Design review of a nanobody against a Rhodanobacter DUF3887 protein

The target was a DUF3887 domain-containing protein from an unclassified Rhodanobacter, possibly a single domain of it: MSSKLLDDLDHGQYAAAGADFDTKMKVLTPERLQSFWEKLPERWGALGARDNARLVQKDGNDIVVTPLHFGDKVANAVVVCTPAGQISGFHVFLQP

The starting nanobody was: EVQLVESGGGLVQAGGSLRLSCVASGITISNHLLAWYRQPPGNERDWVATIARGTTYYADSVKGRFTVSRDNAKNTLYLQMNSLEPEDTATYYCWDIDEVIWGQGTLVTVSS

A model of the two together, with the target as the first chain:
């Protein structure tokens, strides 16, 4: 689920990236996802490798954390997945 | 320069209230997707609340206690926090999702 979201974003498939969003997540329209995704390398540097994802279980949800390399910086892409198979959260934060 | 600046944090007793402010400069936030996140000491950042135009969303842990709002005339995002619990202790960040920018944060400490 999380790797599909990131793969869709990498390939410019913004409508497909949002296909599994729950209702509140649909505020991230394909246009917003495109703008968000394209702004990351403008802010942080060219997008490079992904590191291995790690799984954290919290409050019945799976939280998948994938480190992304942007030039010299590393950011955590955090995807929250419900038991029903929907994405209920998506954030990207720079590591300290 | 584009900045978000949080304020209103502090020490408060359990059961108390605080109102956080996030003032934007260098951009207009009136139609932006905005959110509050918090980072408890030693933990990852957690989502708190999101506002999209007139629609608001909350994490289950804060529903009924916190209210997010926006004052477009003041270019300011607010978080009203009521019935505070020690578990609400964290640095609170506002985030403009459309601009991919967040503030420096404001610390909230809730004593038992």
């Amino acid at each position: 689920m999380s790797s599909k979201l990131l793969d869709d974003l990498d390939h410019g498939q913004y409508a497909a990236a949002g296909a599994d969003f729950d209702t509140k997540m649909k505020v991230l329209t394909p246009e917003r996802l495109q703008s968000f995704w394209e702004k990351l390398p403008e802010r942080w540097g060219a997008l490079g490798a992904r590191d291995n994802a790690r799984l954290v279980q919290k409050d019945g949800n799976d939280i998948v954390v994938t480190p992304l390399h942007f030039g010299d910086k590393v950011a955590n892409a955090v995807v929250v997945c419900t038991p029903a198979g929907q994405i209920s959260g998506f954030h990207v934060f720079l590591q300290p | 320069e584009v900045q978000l600046v949080e304020s209103g944090g502090g020490l408060v007793q359990a059961g108390g209230s605080l109102r956080l402010s996030c003032v934007a400069s260098g951009i207009t936030i009136s139609n932006h997707l905005l959110a509050w996140y918090r980072q408890p000491p030693g933990n990852e950042r957690d989502w708190v609340a999101t506002i999209a135009r007139g629609t608001t969303y909350y994490a289950d842990s804060v529903k009924g206690r916190f209210t997010v709002s926006r004052d477009n005339a003041k270019n300011t995002l607010y978080l009203q926090m009521n019935s505070l619990e020690p578990e609400d202790t964290a640095t609170y960040y506002c985030w403009d999702i459309d601009e991919v920018i967040w503030g420096q944060g404001t610390l909230v400490t809730v004593s038992s």

The site on the target combined helical residues from Lys24 to Trp44, the loop residue Leu28, and strands carrying Arg54, Lys58 and Phe90 through Phe93. Binding was never measured; all structures and outcomes here came from a predictive model. Each candidate was compared with its parent, the best design up to that point. Mutations were all in the nanobody, whose numbering is sequential rather than an antibody scheme.

The first candidate changed Leu33 to Tyr in CDR1, where the leucine lay against the target's Val27, Leu28 and Arg32. It was a poorer predicted binder. No reliable pose emerged, perhaps because the ring was too large for that space.

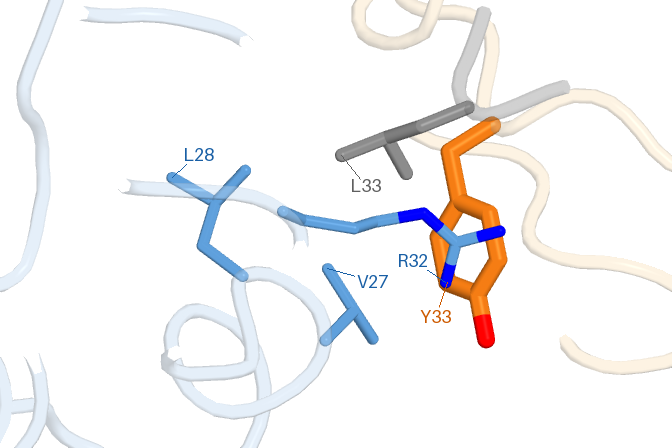
Leu33 to Tyr near the target's Val27, Leu28 and Arg32, with the old side chain gray, the new one orange and target residues blue. The close-ups each come from a single predicted structure, whose polar contacts are dashed; a bond that most other predictions lack is treated as absent in the text.

Asn31 to Gly, also in CDR1, altered a residue with a backbone hydrogen bond to the target's Arg32. The mutation was predicted to be neutral and was not kept. Glycine only grazed Arg32, so the bond seemed dispensable.

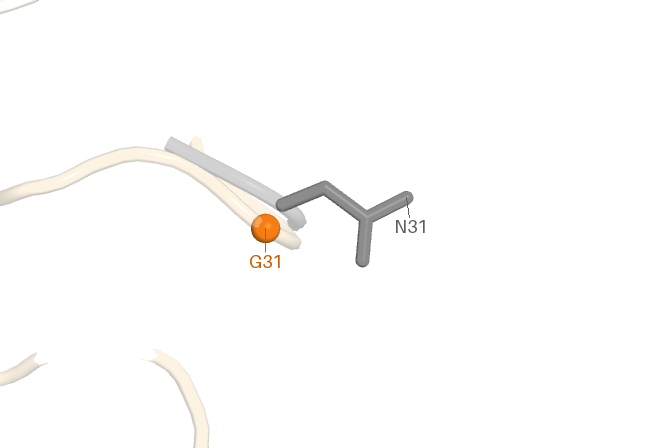
Asn31 to Gly, with no target residue near enough to draw.

In CDR3, Glu99 to Phe replaced an acid that formed salt bridges with the target's Lys39 and Arg43 and a backbone hydrogen bond to Arg43. Predicted binding hardly changed, and the parent stayed. Phenylalanine kept the backbone bond and leaned on Arg43, which may have offset the lost salt bridges and a few contacts lost elsewhere.

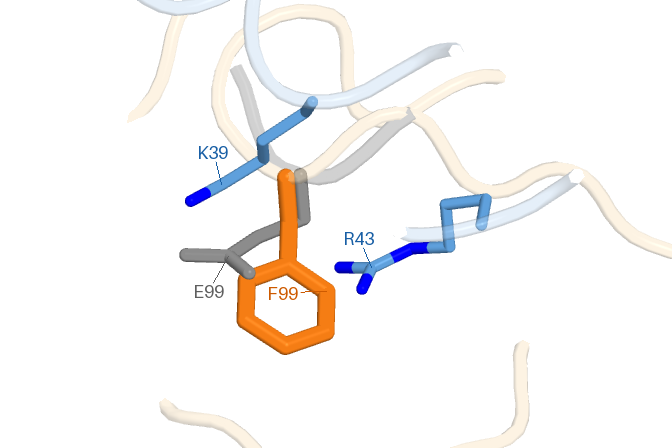
Glu99 to Phe beside the target's Lys39 and Arg43.

Tyr57 to Gln removed a CDR2 ring that rested on the target's Lys24 and Val27. This candidate came out behind in the prediction and could not be placed with confidence. A flexible amide was probably a poor substitute for a flat ring against valine and the hydrocarbon stem of lysine.

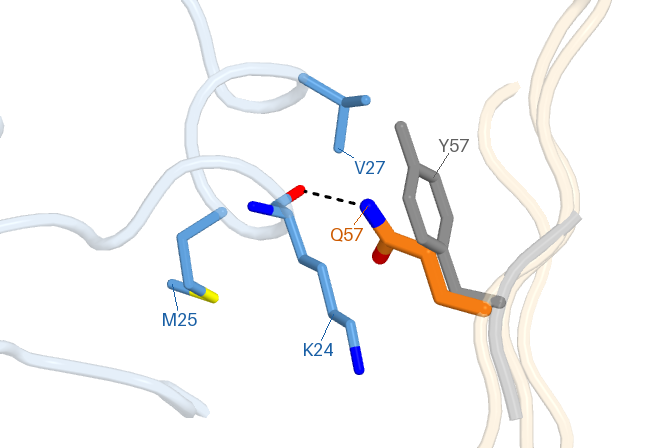
Tyr57 to Gln with the target's Lys24, Met25 and Val27.

Glu99 to Tyr again exchanged the partner of the target's Lys39 and Arg43 for a ring. The prediction put it level with the parent, which was retained. Like phenylalanine, tyrosine lay along Arg43 and preserved the backbone bond, suggesting that the charge was not essential.

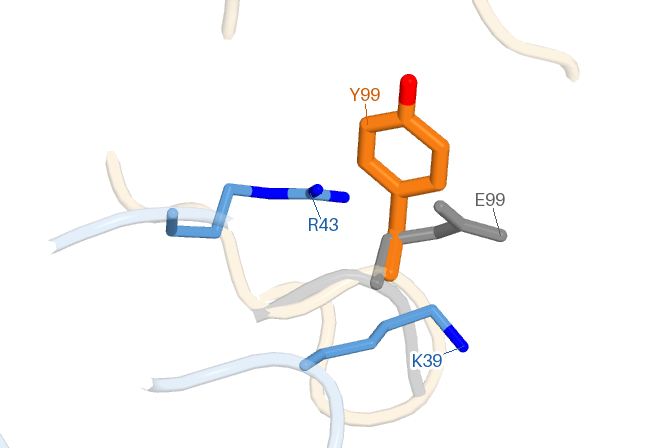
Glu99 to Tyr beside the target's Lys39 and Arg43.

Tyr57 to Gly took away the whole side chain that covered the target's Lys24 and Val27. It was predicted to bind far worse. The pose was again uncertain, and the larger penalty than with glutamine suggested that covering this patch mattered.

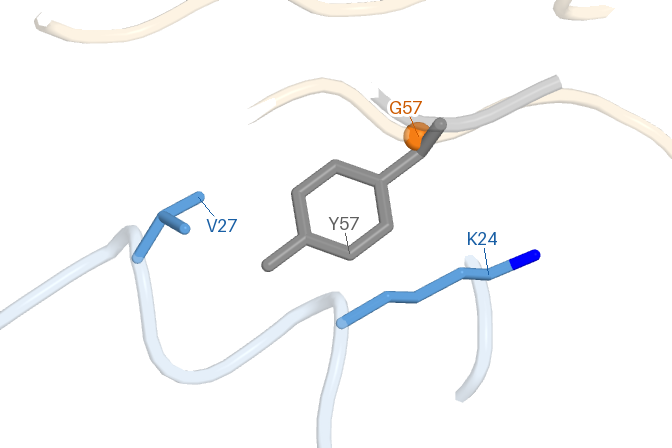
Tyr57 to Gly with the target's Lys24 and Val27.

Ile97 to Ala shortened a CDR3 residue that only just reached the target's Leu28 and Phe36. The predicted effect was negative. Alanine merely brushed Phe36, and the nanobody's Trp95 and Trp102 traded some contacts for others. A smaller side chain probably left this hydrophobic spot emptier.

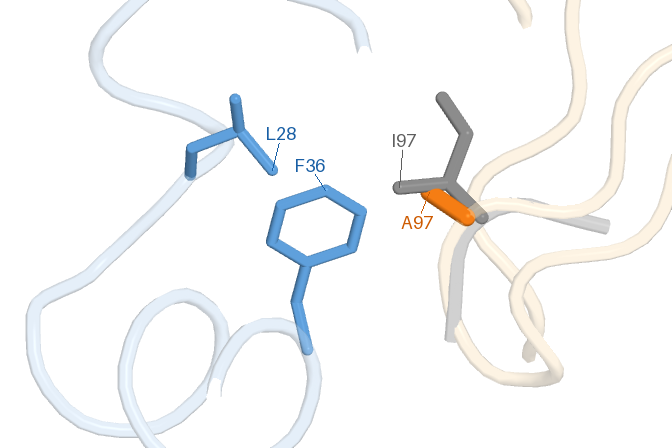
Ile97 to Ala near the target's Leu28 and Phe36.

Trp95 to Met changed a CDR3 residue that sat against the target's Val92 and Phe93. The candidate was a better predicted binder and became the parent. Methionine made only slight contact with Phe36. The nanobody's Trp47 reached the target's His91, but Glu99 lost its salt bridge to Lys39, and Val100 drew away from Leu40 and Trp44. These contacts did not explain the gain.

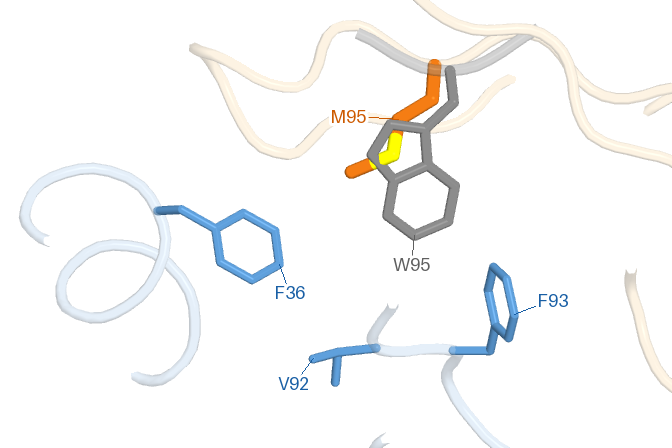
Trp95 to Met with the target's Phe36, Val92 and Phe93.

Ile97 to Trp enlarged the residue that skimmed the target's Leu28 and Phe36. It came out ahead in the prediction and was carried forward. The indole packed against Leu28, Phe36, Phe90 and His91, apparently filling a largely hydrophobic hollow between helix and strand. The nanobody's Met95 also settled onto Phe36 and its Trp102 onto Leu40, though its Tyr37 lost a hydrogen bond to His91.

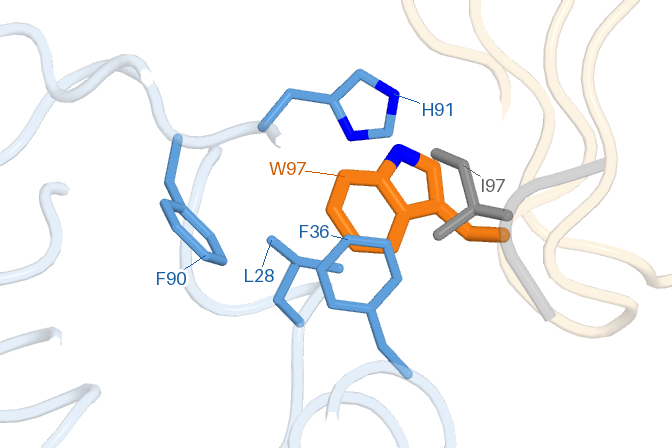
Ile97 to Trp among the target's Leu28, Phe36, Phe90 and His91.

Glu99 to Gly was made when the glutamate's only remaining contact was its backbone hydrogen bond to the target's Arg43. The mutation was predicted to be beneficial and joined Met95 and Trp97 in the parent. That bond survived. The nanobody's Asp98 gave up a backbone bond to Lys39 but packed against Arg32, and its Trp102 gained a hydrogen bond to the backbone of Val92. Glycine's flexibility may have let the loop seat better.

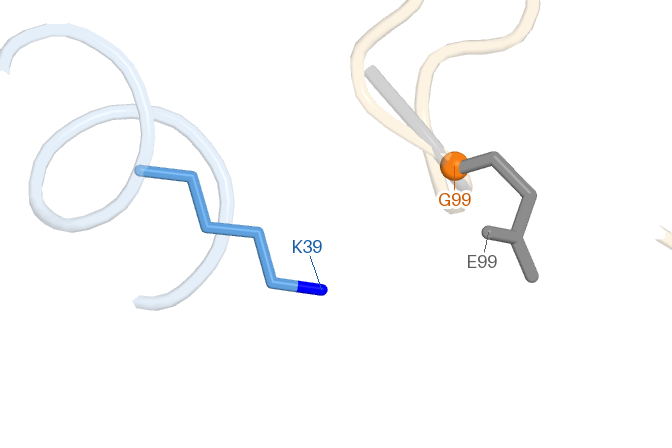
Glu99 to Gly near the target's Lys39.

Trp97 to Leu put a smaller hydrophobic residue in place of the ring touching the target's Leu28, Phe36, Phe90 and His91. The result was a much poorer predicted binder. Leucine contacted Leu28, Arg32 and Phe36 but missed both strand residues, so reach seemed to matter as well as hydrophobicity.

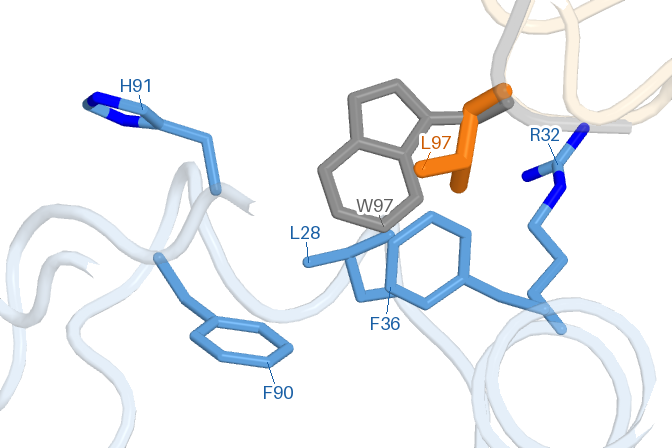
Trp97 to Leu among the target's Leu28, Arg32, Phe36, Phe90 and His91.

Trp97 to Ser set a small polar group among the same four target residues. It fell far behind in the prediction, with no dependable pose. Serine presumably could neither fill the hollow nor match its nonpolar lining.

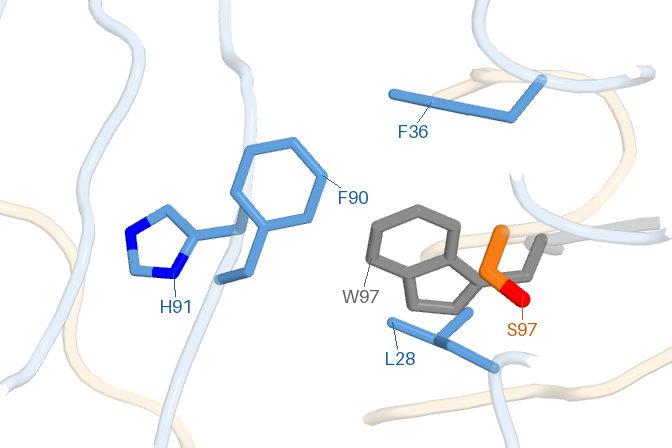
Trp97 to Ser, overlaid on the parent's pose, with the target's Leu28, Phe36, Phe90 and His91.

Val100 to Leu lengthened a CDR3 residue that lay on the target's Phe36 and Lys39 and made a backbone hydrogen bond to Arg43. The predicted effect was strongly negative. Leucine kept those contacts and added Ser35, but in the nanobody Trp97 lost Phe90, Asp98 its packing on Arg32, and Gly99 its bond to Arg43. The extra length probably pushed the loop out of position.

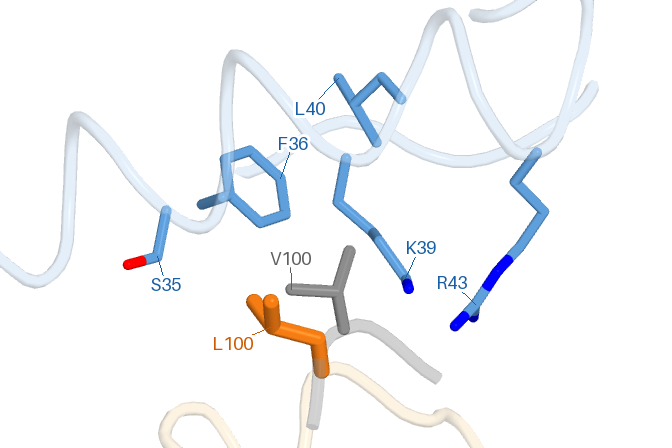
Val100 to Leu with the target's Ser35, Phe36, Lys39, Leu40 and Arg43.

Leu33 to Arg placed a long, charged side chain where leucine met the target's Val27, Leu28 and Arg32. The candidate was predicted to bind much worse and gave no trustworthy pose. A positive charge beside Arg32, on an otherwise nonpolar patch, was a likely cause.

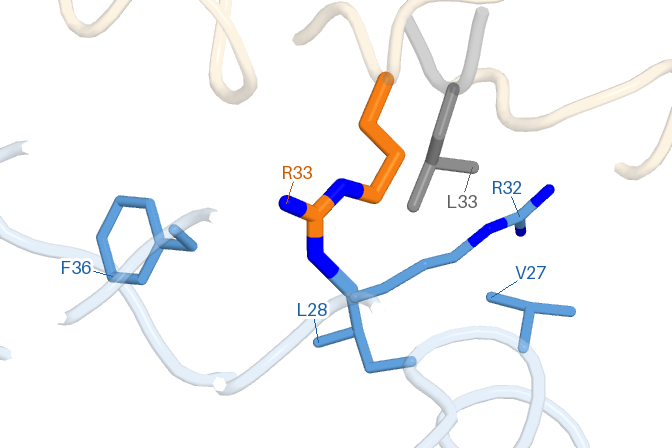
Leu33 to Arg near the target's Val27, Leu28, Arg32 and Phe36.

Gly99 to Asp returned an acid to the position whose backbone bonded to the target's Arg43. This was predicted to be deleterious. The bond remained, but no salt bridge formed, and the nanobody's Asp98 stopped packing against Arg32. As with glutamate, a side chain here may have constrained the loop.

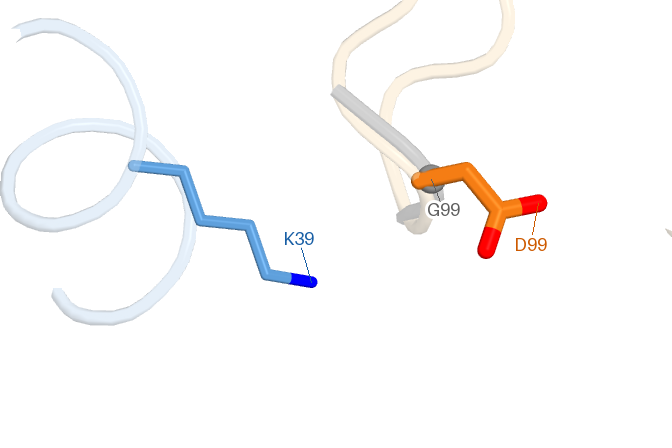
Gly99 to Asp near the target's Lys39.

Leu33 to Thr brought a shorter, polar residue to the target's Val27, Leu28 and Arg32. It came out far behind in the prediction. Threonine hydrogen-bonded to Arg32 but gave up leucine's packing, and contacts around the target's His91 were rearranged, including loss of the one from Trp97. The new bond apparently could not replace a close hydrophobic fit.

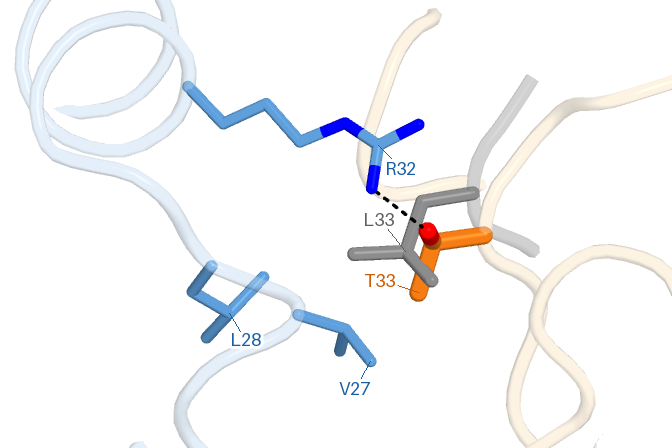
Leu33 to Thr near the target's Val27, Leu28 and Arg32.

The best design carried Trp95 to Met, Ile97 to Trp and Glu99 to Gly. It was a far better predicted binder than the start, with a confidently modelled interface: EVQLVESGGGLVQAGGSLRLSCVASGITISNHLLAWYRQPPGNERDWVATIARGTTYYADSVKGRFTVSRDNAKNTLYLQMNSLEPEDTATYYCMDWDGVIWGQGTLVTVSS

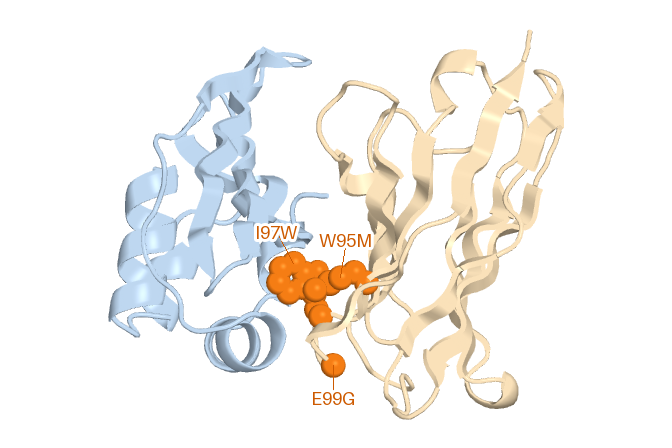
The final complex, with the target pale blue, the nanobody pale orange and side chains that differ from the start as orange spheres.

Overall, the predictions favored well-fitted hydrophobic side chains. Nanobody position 97 did best with a large aromatic, tryptophan, spanning the target's Leu28, Phe36, Phe90 and His91. Leu33 suited the patch at Val27 and Leu28, Tyr57 covered Lys24 and Val27, and compact Val100 fitted against Phe36 and Lys39. Methionine was preferred to tryptophan at 95, for unclear reasons. Position 99 bonded to Arg43 through its backbone and did best as glycine.

Other modelled contacts went untested by mutation. The nanobody's Glu44, Asp46 and Asp98 formed salt bridges with the target's Arg54, Lys58 and Arg32, respectively. Its framework Tyr37 and Arg45 met His91 and Phe93, Trp47 lay on Lys24, and Trp102 contacted Phe36, Leu40, Trp44, Val92 and Phe93.

The predictions argued against smaller residues at nanobody position 97, bulky, charged or polar replacements at 33, loss of the ring at 57, and extra length at 100. Once Met95 and Trp97 were in place, they also disfavored an acid at 99, despite the target's nearby positive charges.